The target is the bacterial cation tolerance protein CutA.

Target sequence: MTDKIVVLVTASNARECARIARHLLDKRLIACANLIPQVRSLYHWKGKIADEKECLMLLKSSRELLPTLQTEIEKLHSYSVPEIIALPIIDGSPNYLNWIAECVGASKI

Starting nanobody, numbered sequentially along the chain: EVQLVESGGGLVQAGESLRLSCAASGSTSHILKTGWYRQPPGKQREGVAAIFDWGKILYAESVKGRFAISKANAKNTVYLQMNSLRPEDTAVYYCKVSKRGVYYWGQGTQVTVSS

Computed backbone of the complex, before any changes:
Amino acid sequence: MTDKIVVLVTASNARECARIARHLLDKRLIACANLIPQVRSLYHWKGKIADEKECLMLLKSSRELLPTLQTEIEKLHSYSVPEIIALPIIDGSPNYLNWIAECVGASKI
Amino acid sequence: EVQLVESGGGLVQAGESLRLSCAASGSTSHILKTGWYRQPPGKQREGVAAIFDWGKILYAESVKGRFAISKANAKNTVYLQMNSLRPEDTAVYYCKVSKRGVYYWGQGTQVTVSS
């Protein structure tokens, strides 16, 4: 069982996603970010169904870093209550999972 | 493909110093981490020190203050300066690199510290 996670974050546009992703990479909080520049978000708001274009990003990291990720994303995000949801990675290629660990886990020799 | 060659081992007396070298050749781009590990006689291999490509350095508690890891990027070489050696430091010392999650090991170099 790996401790690696994928964190889903939406933002208003690709430029905001990239800005947040770069910050997280600079702080060694994620190994990579995949940006999906346009998703269509449908949701209830003020008695109507809103229909918005947003950017979705997939962040690869470890479970122990999730609280710090949440704090750092909230500091930069334009939304007051941003979508930040973590999914466990149940398994994956050992080399890729090792790479994630070493990109973010600088506590082991 | 990365090839690692360790050198600098030998027999020394307690309190003396040695400098180990780990020279990397082949496809050396994207090396994220280089570390030194040792296997004392009859024991499992243990981590000694590591240096990451962004400059972070880690040491085992047993060697802090005595050993120093450094790198010379122009030579693709990582060094382990071992000062104030003790008989307990006797081991085969191995270099390891991590490149995109793949590990490459050197052949090992013997360090023997006599009392």

All structures and effects on binding described here come from computed models of the complex, not from measurements.

## Candidate 1: K33D

K33D in CDR1 makes predicted affinity much lower. The binder's Lys33 forms a salt bridge with target Glu102, hydrogen-bonds to the Lys108 backbone and rests against Ile109. With aspartate, no reliable binding pose emerges, plausibly because a short, negative side chain now faces the glutamate.

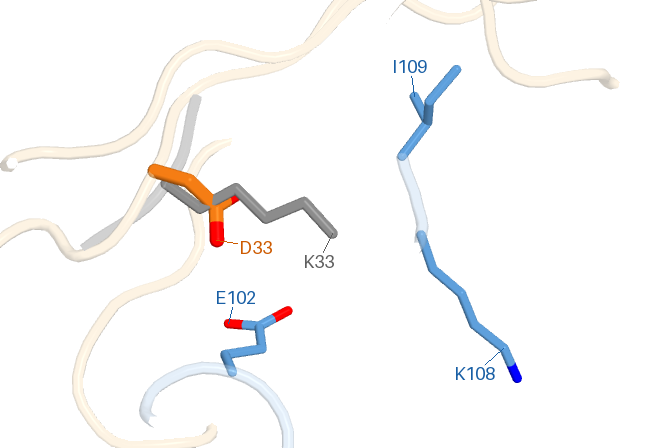
K33D laid onto the earlier pose near target Glu102, Lys108 and Ile109, with the old side chain gray, the new one orange and target residues blue. Only one of the repeated predictions is pictured each time, with dashes for its possible hydrogen bonds; a bond that most other predictions lack is treated as absent in the text.

## Candidate 2: L58I

Predicted affinity is essentially unchanged by L58I in CDR2. Leucine lies against target Ser107, Lys108 and Ile109. Isoleucine, similarly sized and hydrophobic, loses only Lys108, while binder Phe52 picks up target Gly105. Leu58 stays.

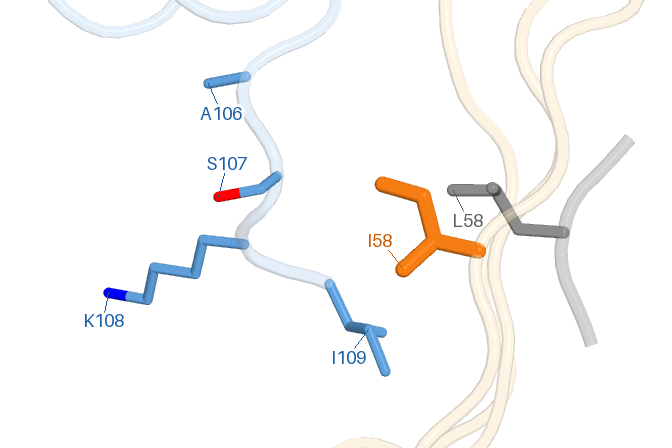
L58I beside target residues Ala106 to Ile109.

## Candidate 3: F52N

F52N in CDR2 leaves the modelled interaction about as strong as before. The phenyl ring touches target Ala106, whereas asparagine finds no consistent partner. A new contact between binder Trp54 and target Cys103 may compensate. The mutation is not kept.

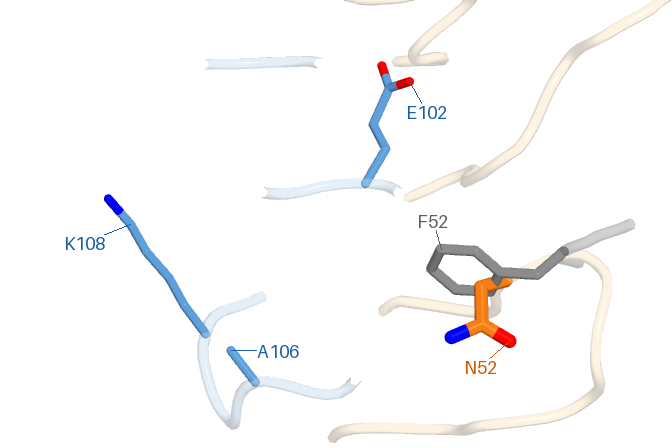
F52N with target Glu102, Ala106 and Lys108.

## Candidate 4: S98N

With S98N in CDR3, predicted affinity decreases. The binder's Ser98 hydrogen-bonds to target Glu102. Asparagine can also donate hydrogen bonds, but this variant cannot be placed confidently, suggesting that the larger amide fits poorly.

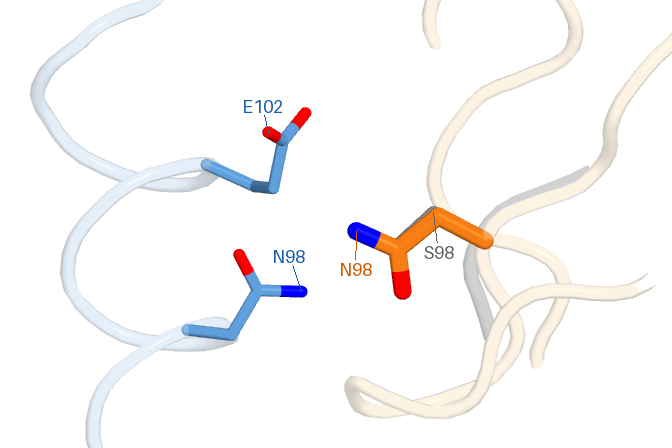
The binder's S98N near target Asn98 and Glu102.

## Candidate 5: F52Y

F52Y makes no appreciable difference to predicted affinity. The ring, now carrying a hydroxyl, trades target Ala106 for Glu102 and Gly105, and binder Leu58 loses target Lys108. These shifts appear to balance, and the starting design remains the running best.

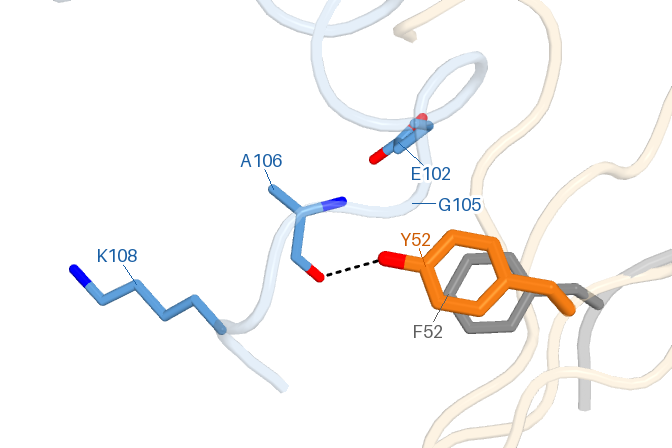
F52Y among target Glu102, Gly105, Ala106 and Lys108.

## Candidate 6: S98G

The modelled interaction gets stronger with S98G. Glycine gives up serine's hydrogen bond and only grazes target Glu102, and binder Leu58 loses target Lys108. However, binder Trp54 and Lys56 gain contacts with target Cys103 and Gly105, respectively. Removing the side chain may let the loops settle more closely against the target, outweighing the lost bond. S98G is carried forward.

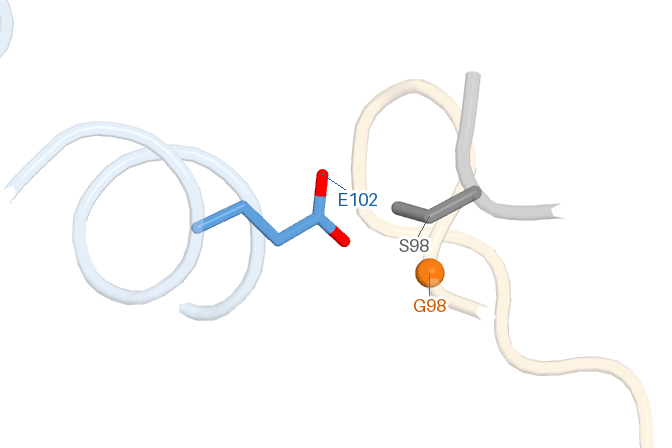
S98G next to target Glu102.

## Candidate 7: K56E

Predicted affinity decreases sharply with K56E in CDR2. In the running best, Lys56 hydrogen-bonds to the backbone of target Gly105 and Ala106 and lies against Gly105. The glutamate variant has no dependable pose. A likely reason is that backbone carbonyls here need a hydrogen-bond donor, which a carboxylate cannot supply.

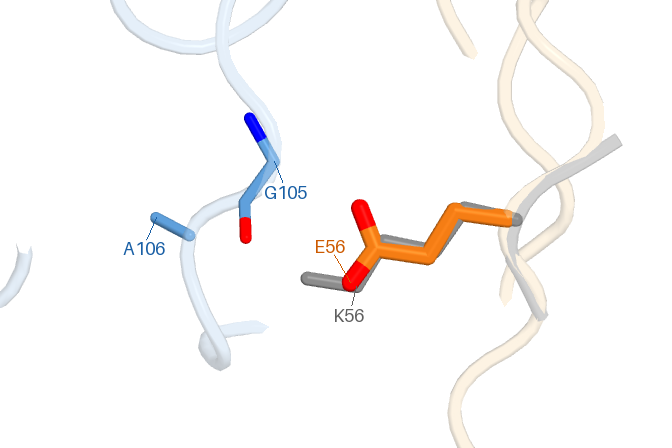
K56E laid onto the earlier pose beside target Gly105 and Ala106.

## Candidate 8: G98L

G98L makes the modelled interaction much weaker. Leucine presses against target Glu102, which glycine hardly reaches. Binder Lys33 and Asp53 gain salt bridges to target Glu102 and Arg28, and binder Phe52 meets target Ala106. Meanwhile, binder Trp54 loses target Val104, and binder Lys56 loses both its bond and its packing with target Gly105. Bulk at position 98 seems to displace CDR2 from contacts that matter more than the added charge pairs.

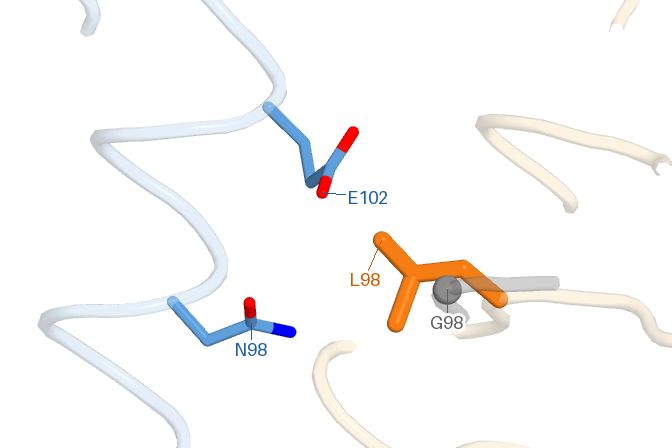
The binder's G98L with target Asn98 and Glu102.

## Candidate 9: G101D

Predicted affinity is far lower after G101D in CDR3. The backbone of binder Gly101 hydrogen-bonds to Asn98 and Glu102 on a target helix, while aspartate instead touches target Asn95. Binder Lys33 and Phe52 gain contacts with Glu102, including a lysine salt bridge, but binder Lys56 and Leu58 lose packing against target Gly105 and Ser107. Glycine probably allows a close backbone approach that aspartate disrupts.

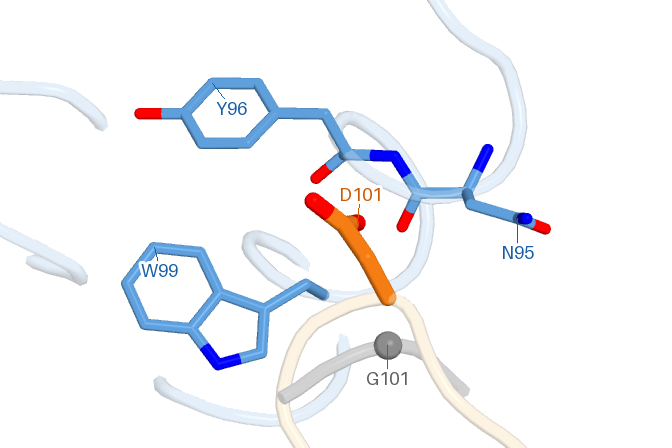
G101D, with the old binder laid onto the new pose, near target Asn95, Tyr96 and Trp99.

## Candidate 10: K56Y

With K56Y, predicted affinity increases. Tyrosine preserves lysine's hydrogen bonds to the backbone of target Gly105 and Ala106, and extends the packing from Gly105 alone to both residues. Binder Lys33 and Phe52 come against target Glu102, although Lys33 loses its bond to the target's Lys108 backbone. The benefit plausibly comes from combining a donor group with a flat ring that can cover these small residues. K56Y joins S98G in the running best.

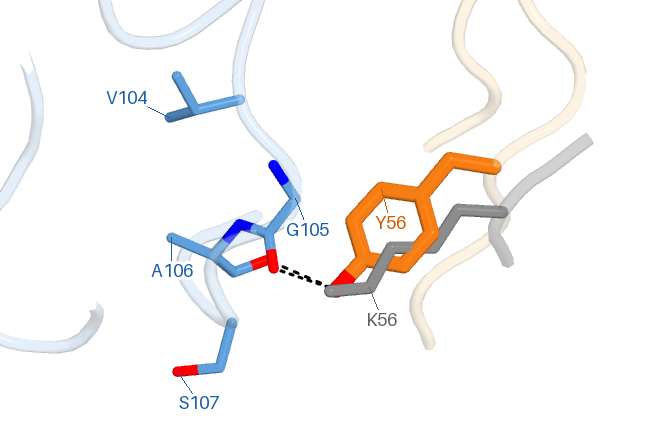
K56Y alongside target residues Val104 to Ser107.

## Candidate 11: G98Y

The modelled interaction gets far weaker with G98Y. Where glycine just brushes target Glu102, a large ring must now fit, and no convincing complex results. Together with asparagine and leucine, this points to very limited room at binder position 98.

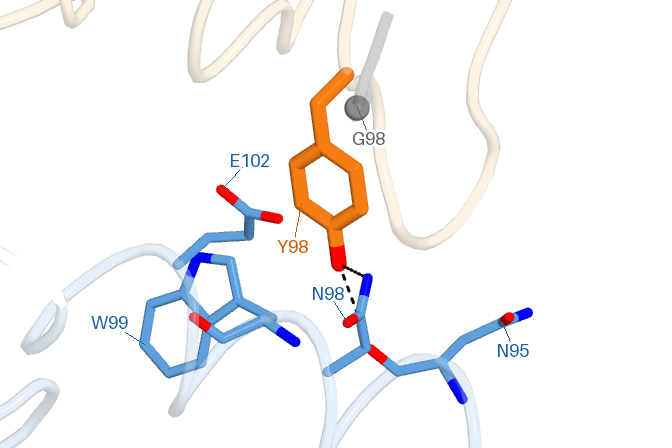
The binder's G98Y facing target Asn95, Asn98, Trp99 and Glu102.

## Candidate 12: W54F

W54F in CDR2 brings a large decrease in predicted affinity. Tryptophan spans target Arg28, Cys103, Val104 and Gly105 and hydrogen-bonds to the Glu102 backbone. With phenylalanine, the binder's placement becomes uncertain. The smaller ring offers less surface and lacks the indole NH donor, and either loss could be responsible.

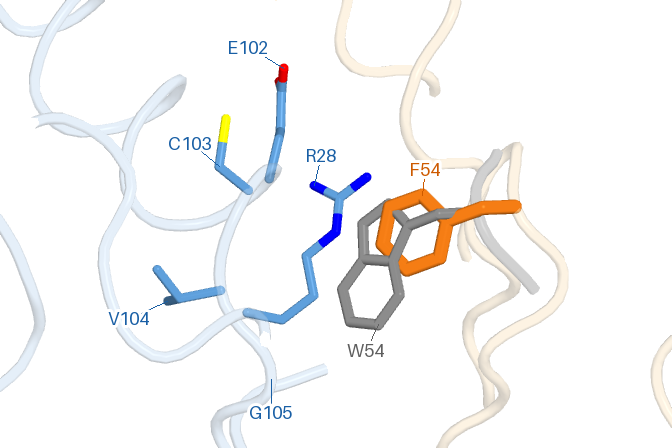
W54F laid onto the earlier pose, with target Arg28 and Glu102 to Gly105.

## Candidate 13: F52N

F52N, now in the presence of S98G+K56Y, makes predicted affinity much lower. Ring packing against target Glu102 gives way to a hydrogen bond with its backbone. Binder Lys33 also stops packing there and regains its bond to the target's Lys108 backbone. The same mutation is neutral in the starting design, so the ring seems to matter more in the rearranged interface.

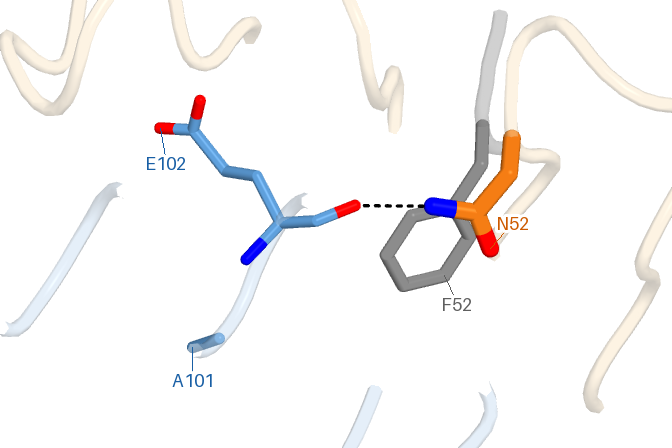
F52N near target Ala101 and Glu102.

## Candidate 14: F52Y

Predicted affinity decreases steeply when F52Y is made in the running best. Tyrosine contacts target Glu102 as phenylalanine does, and the only contact lost is binder Lys33's packing against that glutamate. This hardly explains so large an effect, although F52N shares the loss. Again, tolerance in the starting design does not carry over.

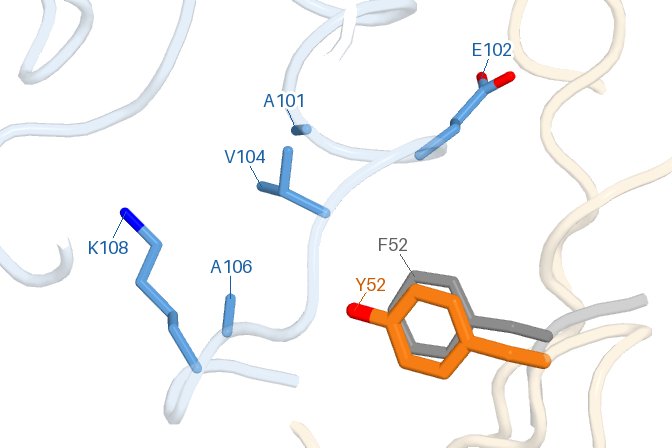
F52Y with target Ala101, Glu102, Val104, Ala106 and Lys108.

## Candidate 15: L58M

L58M leaves the modelled interaction much weaker. Leucine touches target Ser107 and Ile109, and the longer methionine adds Ala106 and Lys108. However, binder Ala50 loses target Ile109, and binder Tyr56 loses its hydrogen bond to the Ala106 backbone. The extra reach may pull the target's tail away from its other partners.

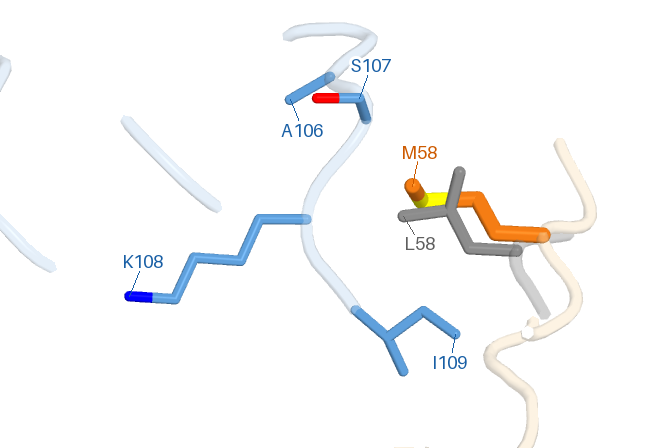
L58M along target residues Ala106 to Ile109.

## Candidate 16: Y103T

With Y103T in CDR3, predicted affinity is far lower. The binder's Tyr103 both hydrogen-bonds to and rests against target Asn98, whereas the threonine variant yields no trustworthy pose. Threonine retains a hydroxyl but probably lacks the reach and surface to replace the ring.

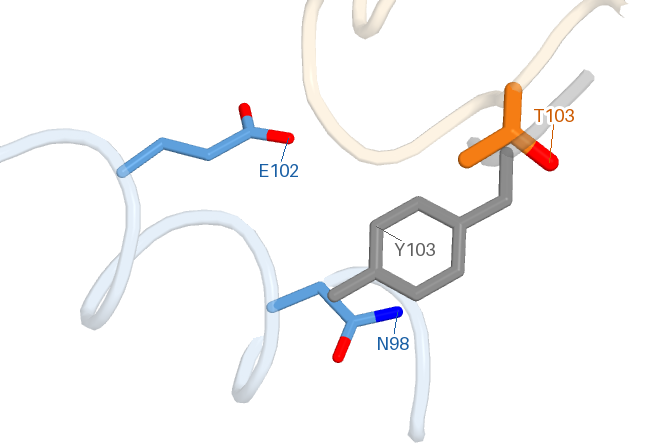
Y103T beside target Asn98 and Glu102.

## The final design and what the predictions favor

The best design overall is candidate 10, carrying S98G+K56Y. Its predicted affinity is much higher than that of the starting nanobody, and its interface is modelled with moderate confidence.

Final sequence: EVQLVESGGGLVQAGESLRLSCAASGSTSHILKTGWYRQPPGKQREGVAAIFDWGYILYAESVKGRFAISKANAKNTVYLQMNSLRPEDTAVYYCKVGKRGVYYWGQGTQVTVSS

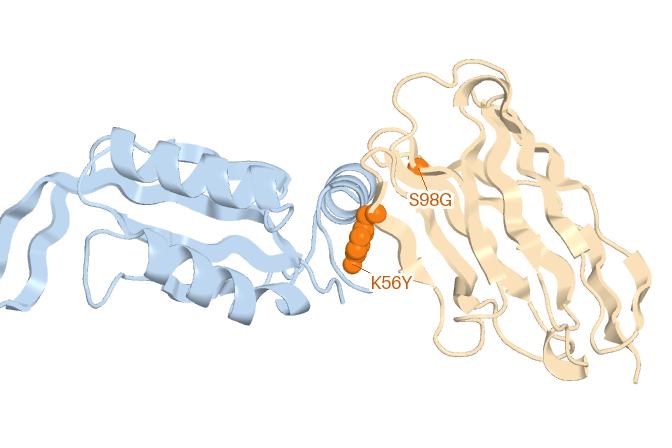
The final complex, with the target pale blue, the binder pale orange and the S98G+K56Y positions as orange spheres.

The predictions favor a binder that fits closely against the target helix around Asn98 and Glu102 and follows the tail out to Ile109, making many of its hydrogen bonds to the target's backbone.

In the binder's CDR3, they favor glycine at 98, apparently for clearance, glycine at 101 for backbone bonds to the helix, and tyrosine at 103 against target Asn98. In CDR2, they favor aromatic side chains that also donate hydrogen bonds: Trp54 between target Arg28 and the helix end, and Tyr56 over target Gly105 and Ala106. Once Gly98 and Tyr56 are present, binder position 52 does best as phenylalanine. Binder Leu58 suits the tail, with isoleucine comparable in the starting design. Binder Tyr37 and Ala50 also hold target Ile109, and binder Leu32 and the Arg100 backbone meet target Glu102, though these positions are untested.

The models argue against acidic residues at binder positions 33, 56 and 101, bulk at 98, smaller side chains at 54 and 103, and methionine at 58. They favor keeping Lys33 beside target Glu102, but its salt bridge is absent from the final design and present in much poorer candidates. Preserving the backbone hydrogen bonds and close packing of CDR2 and CDR3 appears to count for more than adding charge pairs.